Engineer: Which surface does this nanobody cover on the target, a bacterial ASCH domain-containing protein?

Target: MKVLSIRQPYAWLIAIGCKTIENRTWNRKFRGRFLIHASQAKPEKLDGWQESAMKKYCQEHGIFIPDFKDLPTSAIIGSVELDDIQYQEAYPDAFAEDFQYHWFLKNAKLFDEPIRNVKGKLFLWDYEYNEAEM

Starting nanobody: QLQLVESGGGLVQPGGSLRLSCAASGFNFSIYSMAWVRQPHGKGLEYIAIILGDSSFIYYSDSVKGRFTISRDNAKNTLYLQMNSLKPEDTAMYYCARLGRRGGKLYAYKGQGTQVTVSS

Predicted structure:
């Protein structure tokens, strides 16, 4: 099953459905469901706009916002569906970057238990995973 | 060429109101998030309001929430800021800004600004 390594808190934000766009400088023909791997890097801070967007989303969906240092790293934390990729000059979203391939995401799922101690790889990589256990 | 021209600033008494406008040209206004940014004399920049290109999300700083209203008219390429219940602390140069994000950093392309002075 395909996997993408993403730095926290963005991996968690994708898994809960708040962040629906991932930014990459590269494209792929692949579409469909992939595993969300939280990379080993320390969680980044959000700016005020991103933080406001997160707080609004979590309030509307009854989601508790953890301390970002407590988010899992080096772990597969969920799955999400890649709907489309478009290269765009800009897109009106707090998590979208200018002049990027925007990976449009839908149907995110956060796992009850992360798959821990998984080393990340560059780009879109493969992991042996049984989707029936999702 | 990209241009942002602010207007509507001036001198007003505390408790008063002002409406700022920003005429945009030289870019596709409707796809860009826009902001009002202010700078009190001798101080740093403060993002006070942000609106998405389709107006589906609006952010306000705590300092202006409930008193200021950002809006946009994509047909006229114009950004607005309605400022009510003005306080002396609102005295600043006000800039219209086009927002972008690159390499994780938020960038603002600002106009020349319009001065707002709140004084009795």
């Amino acid at each position: 099953m395909k996997v993408l390594s993403i730095r926290q808190p963005y991996a968690w934000l994708i898994a809960i459905g708040c962040k629906t766009i991932e930014n990459r400088t590269w494209n792929r023909k692949f579409r469909g469901r992939f595993l969300i791997h939280a990379s080993q890097a320390k969680p980044e801070k959000l700016d005020g706009w991103q933080e406001s967007a997160m707080k609004k989303y979590c309030q509307e969906h009854g989601i508790f916002i953890p301390d970002f240092k407590d988010l899992p790293t080096s772990a597969i934390i969920g799955s999400v569906e890649l709907d489309d990729i478009q290269y765009q000059e800009a897109y009106p979203d707090a998590f979208a970057e200018d002049f990027q391939y925007h990976w449009f995401l839908k149907n995110a799922k956060l796992f009850d238990e992360p798959i821990r101690n998984v080393k990340g790889k560059l780009f879109l990589w493969d992991y042996e995973y049984n989707e029936a256990e999702m | 060429q990209l241009q942002l021209v602010e207007s509507g600033g001036g001198l007003v008494q505390p408790g008063g109101s002002l409406r700022l406008s920003c005429a945009a040209s030289g870019f596709n206004f409707s796809i860009y998030s826009m902001a009002w940014v202010r700078q009190p004399h001798g101080k740093g920049l403060e993002y006070i309001a942000i609106i998405l290109g389709d107006s589906s999300f609006i952010y306000y700083s705590d300092s202006v929430k409930g008193r200021f209203t950002i809006s946009r008219d994509n047909a006229k390429n114009t950004l607005y800021l309605q400022m009510n219940s003005l306080k002396p602390e609102d005295t600043a140069m006000y800039y219209c800004a086009r927002l972008g994000r690159r390499g994780g950093k938020l960038y603002a392309y600002k106009g020349q600004g319009t001065q707002v002075t709140v004084s009795s």

Analyst: It covers a helix bearing W49, the adjacent D47, and an acidic loop from E89 to D98 that includes P92. All structures and outcomes here are computed predictions rather than measurements. Numbering runs sequentially along each chain, without an antibody scheme. Each step modifies the template, meaning the best design so far.

Engineer: Binder Y32 hydrogen-bonds to target E89 and lies against E89 and A90. What does Y32→I do?

Analyst: It is predicted to be harmless but no better, so the template stays. Isoleucine only grazes target A90, and binder I31 loses that contact. Binder R98 gains salt bridges to target E89 and D98, which may compensate.

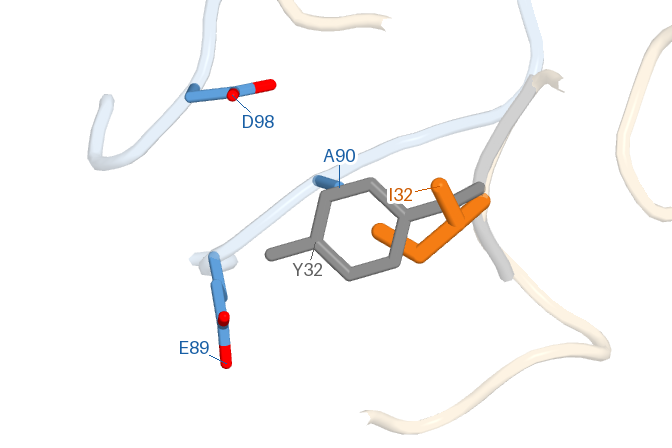
Y32→I beside target E89, A90 and D98, with the old side chain gray, the new one orange and target residues blue. Only one of the repeated predictions is pictured each time, with dashes for its possible hydrogen bonds; the text counts only contacts that most of the models share.

Engineer: And L106→Y, where the leucine rests on target W49?

Analyst: That is predicted to be harmful, and leucine stays. The variant has no reliable placement on the target, so crowding by the larger ring is only a guess.

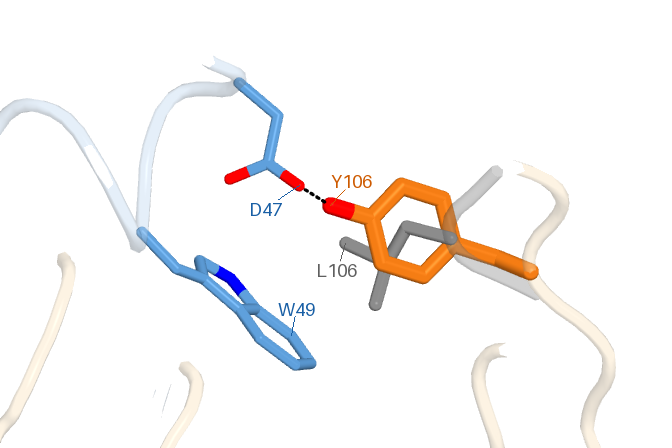
L106→Y near target D47 and W49.

Engineer: Binder L52 touches target W49 and P92. How does L52→F fare?

Analyst: The substitution is predicted to be harmful and is dropped. No dependable binding arrangement emerges. Leucine may fit between those target rings more easily than a rigid aromatic group does.

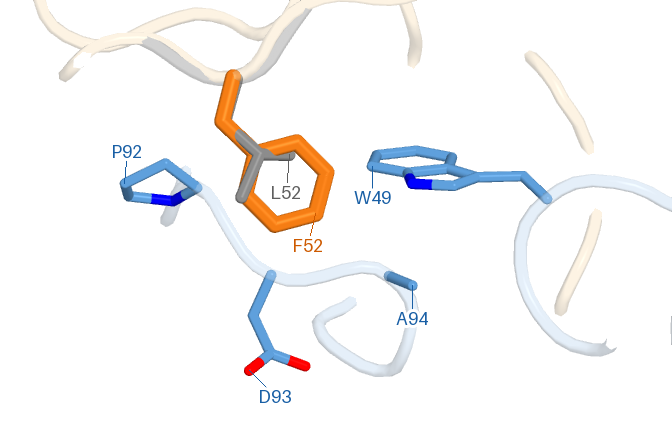
L52→F, overlaid on the template's pose, with target W49, P92, D93 and A94.

Engineer: What about S33→Y, I50→Y and G100→L together? Binder S33 and I50 contact target W49, while G100 brushes target D98.

Analyst: The set is predicted to be harmful, so the template is unchanged. The binder's position becomes uncertain. Added bulk could be responsible, but no single substitution can be blamed.

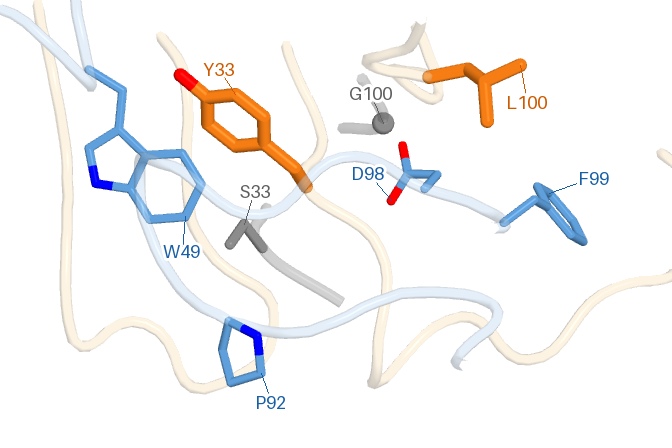
G100→L and S33→Y with target W49, P92, D98 and F99.

Engineer: Suppose I50→T alone replaces that isoleucine against target W49.

Analyst: This is predicted to be helpful, and the variant becomes the template. The smaller, more polar threonine makes no consistent target contact, so the contacts don't explain the gain.

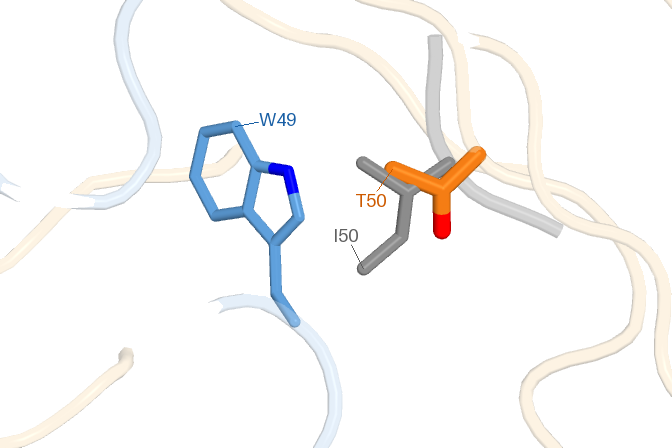
I50→T beside target W49.

Engineer: How about Y32→R, replacing the tyrosine that meets target E89 and A90?

Analyst: It is predicted to be neutral and isn't adopted. Arginine forms salt bridges with target E89 and D98 and still touches A90. Charged groups must shed water to pair, which may cancel the benefit.

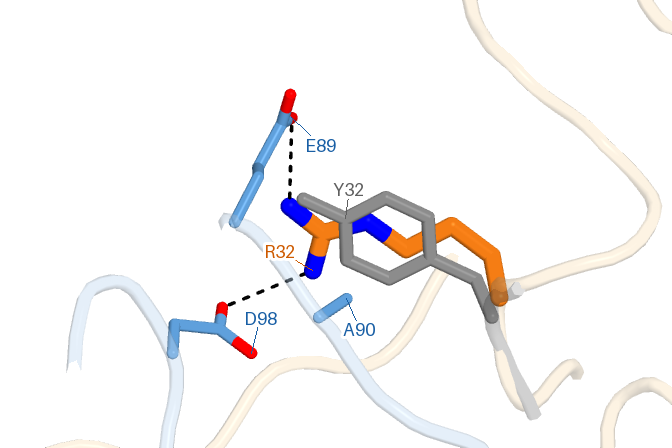
Y32→R with target E89, A90 and D98.

Engineer: Take S56→Y, R102→N and G104→W. Binder S56 has no regular partner, R102 skims target E97, D98 and F99, and the G104 backbone hydrogen-bonds to target E97.

Analyst: Together they are predicted to be very harmful, and none is kept. There is no convincing model of the complex. The binder loop may need glycine's flexibility, though this step doesn't isolate that.

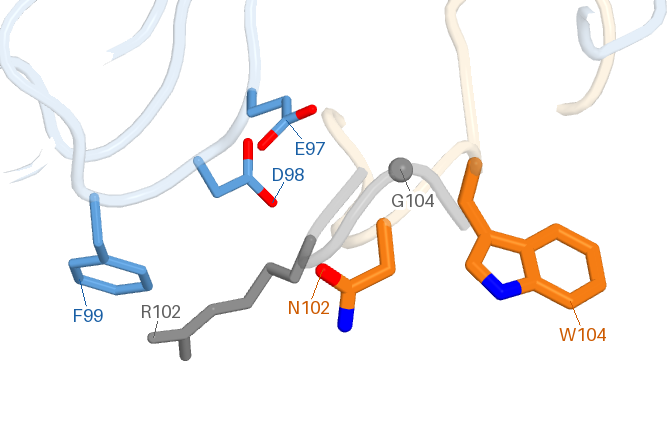
R102→N and G104→W near target E97, D98 and F99.

Engineer: What happens with Y32→R, S33→R and G104→T? On the target, the tyrosine meets E89 and A90, the serine W49, and the glycine E97.

Analyst: This combination is predicted to be strongly harmful and is discarded. Its binding geometry is unresolved. Since Y32→R alone makes little difference, suspicion falls on crowding at binder position 33, a stiffer backbone at 104, or both.

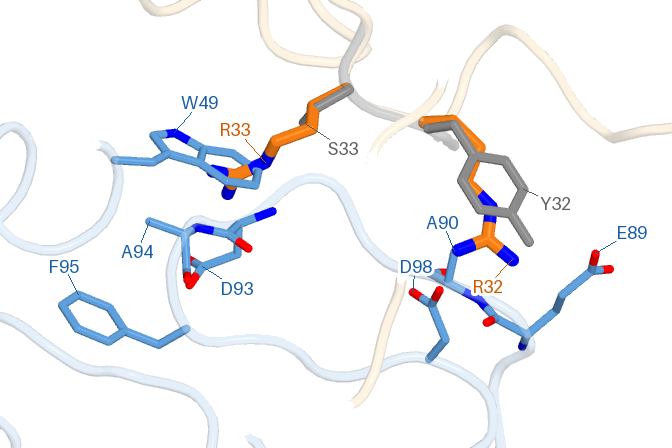
S33→R and Y32→R, overlaid on the template's pose, with target residues including W49, E89, A90 and D98.

Engineer: And S33→M by itself, where serine adjoins target W49?

Analyst: Even alone, it is predicted to be very harmful, so serine remains. The binder can't be placed with confidence. There is probably too little room beside the tryptophan for a long side chain.

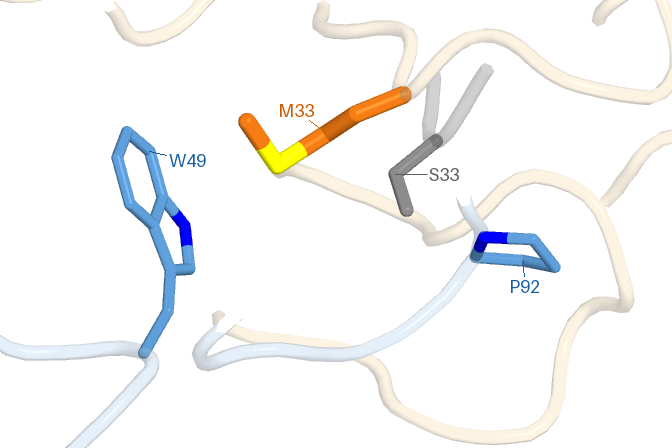
S33→M near target W49 and P92.

Engineer: Consider R101→N, G104→K and L106→R. Binder R101 forms a salt bridge with target D47, touches Q50 and E97, and hydrogen-bonds to the backbone of A94 and D98. Binder G104 bonds to target E97, and L106 meets target W49.

Analyst: The step is predicted to be severely harmful, and the template stands. No trustworthy complex results. Asparagine lacks arginine's reach and charge, a plausible cause, but losing the glycine or the hydrophobic leucine could also matter.

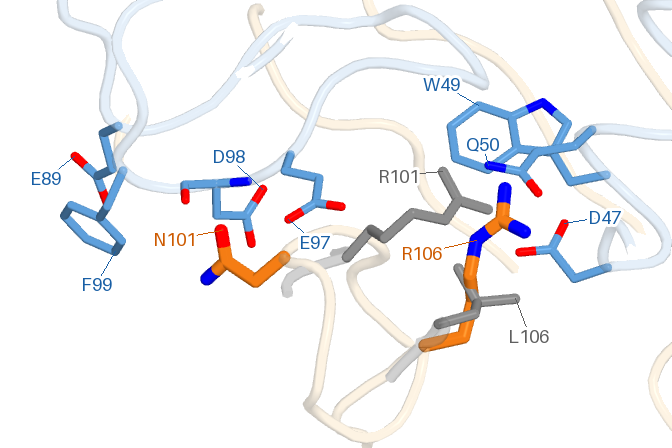
R101→N and L106→R, overlaid on the template's pose, with target residues including D47, W49, Q50 and E97.

Engineer: What of Y32→S, F57→Q and L106→K? The tyrosine contacts target E89 and A90, the phenylalanine target W49, S52 and K56, and the leucine target W49.

Analyst: These are predicted to be very harmful as a group and go no further. The docking is uncertain. Polar replacements probably cover target W49's broad ring poorly, although the shortened residue 32 may contribute.

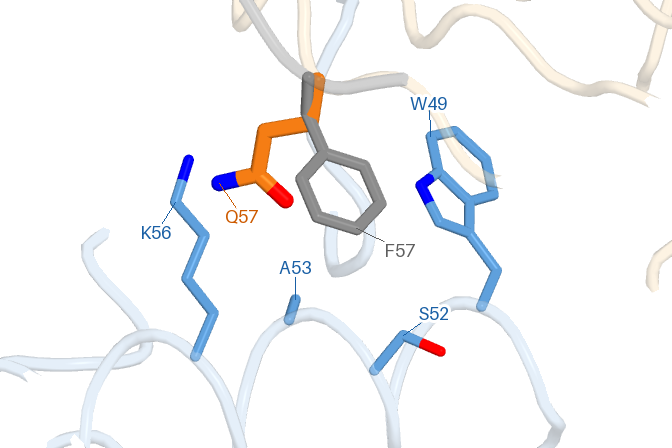
F57→Q, overlaid on the template's pose, with target W49, S52, A53 and K56.

Engineer: Now take Y32→R, T50→I and G53→A. Binder Y32 meets target E89 and A90, T50 has no stable contact, and G53 just reaches target P92.

Analyst: The combination is predicted to be helpful, and all three enter the template. Binder R32 pairs with target E89 and D98 and touches A90, I50 returns to target W49, and the new alanine rests on target P92. Binder I31 loses target A90. A methyl group against proline is an appealing explanation, since the arginine alone is neutral and isoleucine earlier ranks below threonine, but the substitutions may depend on one another.

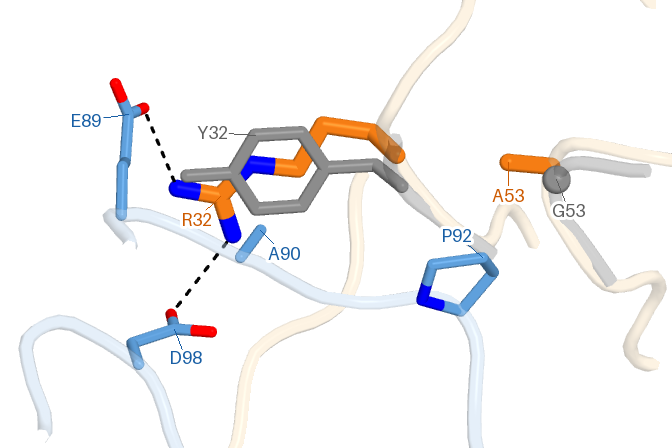
Y32→R and G53→A with target E89, A90, P92 and D98.

Engineer: How do R32→F, L52→Y and F57→Y fare? The arginine bridges target E89 and D98, the leucine touches target W49 and P92, and F57 lies along the target helix.

Analyst: They are predicted to be highly harmful and are left out. No clear binding mode appears. Lost charge pairing and larger rings around target W49 are both possible causes.

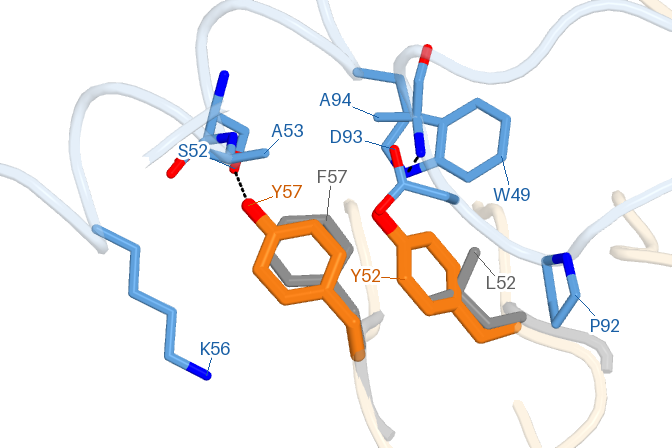
F57→Y and L52→Y with target residues including W49, S52, K56 and P92.

Engineer: And R32→Y, L52→F and K105→S? Binder R32 and L52 start with those same contacts, while K105 has no lasting one.

Analyst: This set is predicted to be very harmful, leaving the template as it is. Tyrosine hydrogen-bonds to target E89 in place of the salt bridges. Binder F52 touches target W49, P92 and D93, and binder R102 gains target F99. However, binder F57 loses target W49 and A53, and binder Y59 loses target G48. The larger ring may ease the binder off the helix, though its effect isn't separated here.

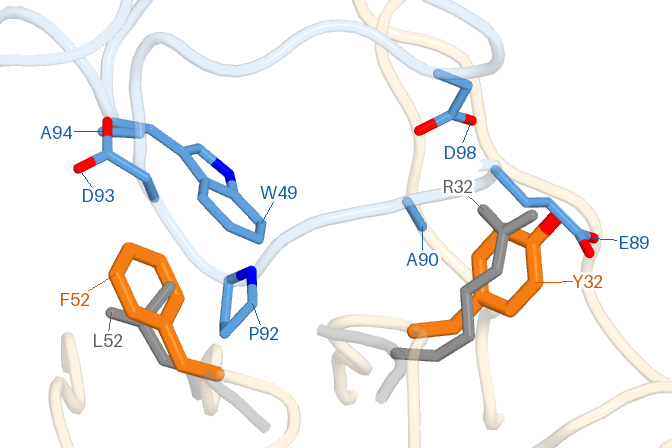
L52→F and R32→Y with target residues including W49, E89, P92 and D93.

Engineer: What about binder A53→V, F57→L and G103→R? The alanine touches target P92, the phenylalanine target W49, S52, A53 and K56, and the glycine backbone bonds to target E97.

Analyst: Together they are predicted to be very helpful and are carried forward as the template. Each new residue keeps its predecessor's partners. Binder S56 adds a backbone hydrogen bond to target K56, and binder L106 reaches target D47. The branched side chains may seat the binder more closely, and arginine may suit the acidic surroundings even without a salt bridge. The credit can't be divided.

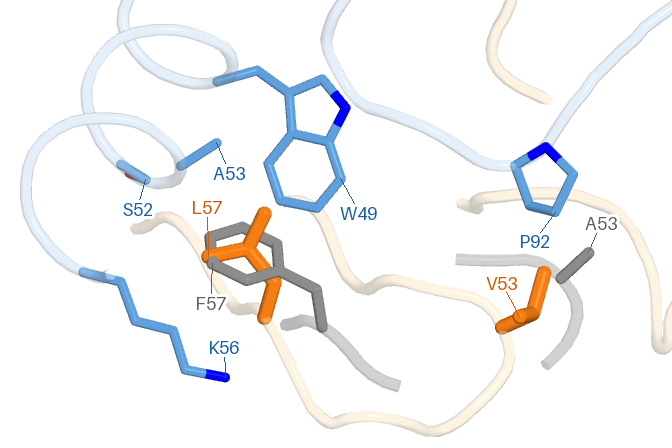
Binder F57→L and A53→V with target W49, S52, A53, K56 and P92.

Engineer: Consider R32→W, I50→T and V53→G. The arginine pairs with target E89 and D98, the isoleucine meets target W49, and the valine target P92.

Analyst: That is predicted to be strongly harmful and isn't retained. Tryptophan hydrogen-bonds to target E89 and spreads over A90, D98 and F99, threonine still touches W49, and glycine hardly reaches P92. Binder I31, L52 and D54 gain target A90, D93 and P92 respectively, but binder L57 loses target S52 and K56, and binder L106 loses target W49. The binder seems to shift toward the loop at the helix's expense.

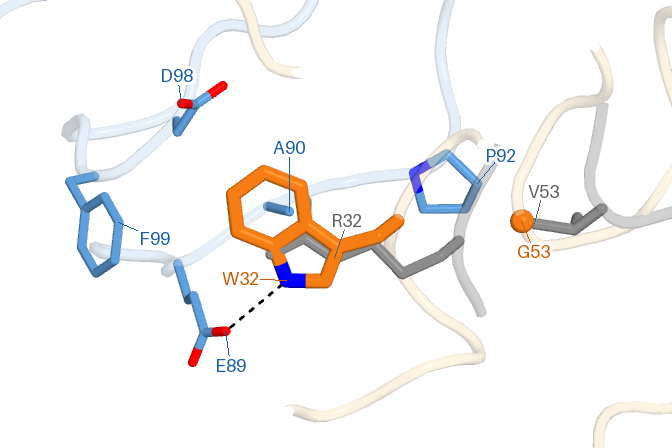
R32→W and V53→G with target E89, A90, P92, D98 and F99.

Engineer: What follows from Y59→L, G100→Y and R101→Y? Binder Y59 rests on target G48 and W49, G100 grazes target D98, and R101 links target D47 to the acidic loop.

Analyst: The trio is predicted to be very harmful, so the template holds. The model gives no reliable orientation. Losing arginine's charge and hydrogen bonds is a likely contributor, but it isn't isolated.

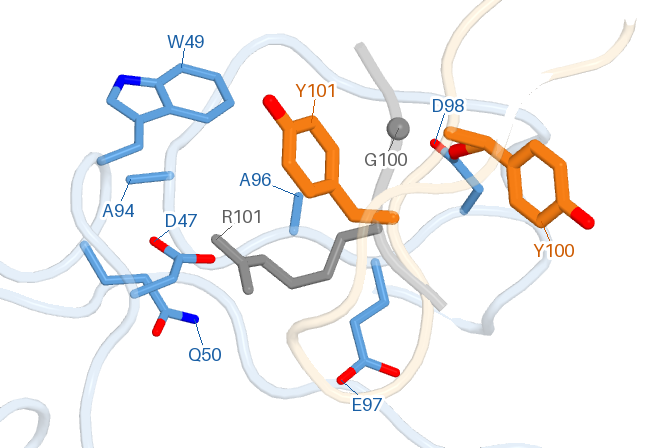
R101→Y and G100→Y with target residues including D47, Q50, E97 and D98.

Engineer: And S33→V, Y59→F and R101→Y? Binder S33 now only brushes target W49, while Y59 and R101 have the contacts just described.

Analyst: These too are predicted to be severely harmful and are set aside. Placement is again uncertain. The shared R101→Y suggests that tyrosine can't stand in for arginine, though the accompanying substitutions could also hurt.

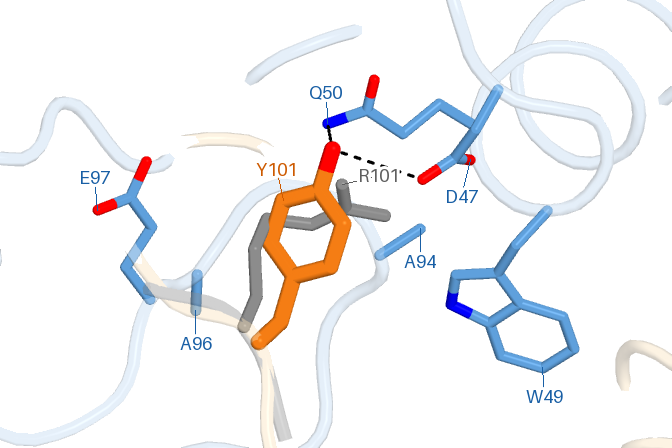
R101→Y with target D47, W49, Q50, A94, A96 and E97.

Engineer: Which design ranks highest overall?

Analyst: The template carrying Y32→R, G53→V, F57→L and G103→R relative to the start. It is predicted to be far better than the starting nanobody, with a confidently modelled interface.

Its sequence: QLQLVESGGGLVQPGGSLRLSCAASGFNFSIRSMAWVRQPHGKGLEYIAIILVDSSLIYYSDSVKGRFTISRDNAKNTLYLQMNSLKPEDTAMYYCARLGRRRGKLYAYKGQGTQVTVSS

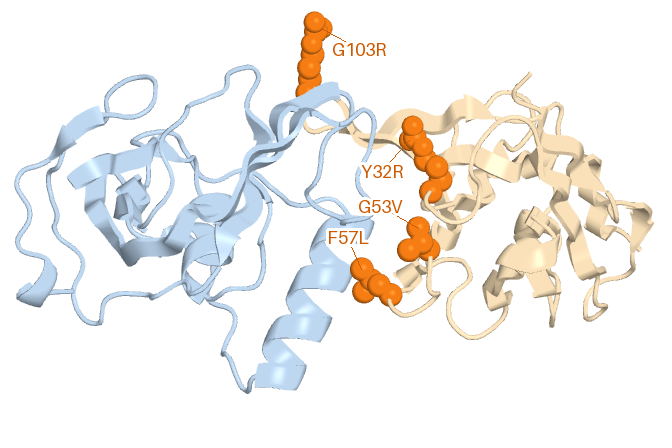
The whole final complex, with the target pale blue, the binder pale orange and side chains that differ from the start as orange spheres.

Engineer: So what does this target want from a binder?

Analyst: The predictions favor moderately sized hydrophobic side chains around target W49 and P92. Binder I50, L52, L57 and L106 surround the tryptophan along with Y59, while L52 and V53 meet the proline. Position 50 is less settled, since threonine helps in an earlier template.

For the acidic surface, they favor binder R101 against target D47 and the loop backbone, with the backbones of R103 and G104 bonding to target E97, and Y107 to target D98. Binder R32 pairs with target E89 and D98, although alone it brings no predicted gain.

They favor keeping binder S33 small and avoiding aromatic rings at 52 and 106. On the less direct evidence of combined substitutions, they also argue against replacing R101, enlarging G100 or G104, or putting polar side chains at 57 and 106.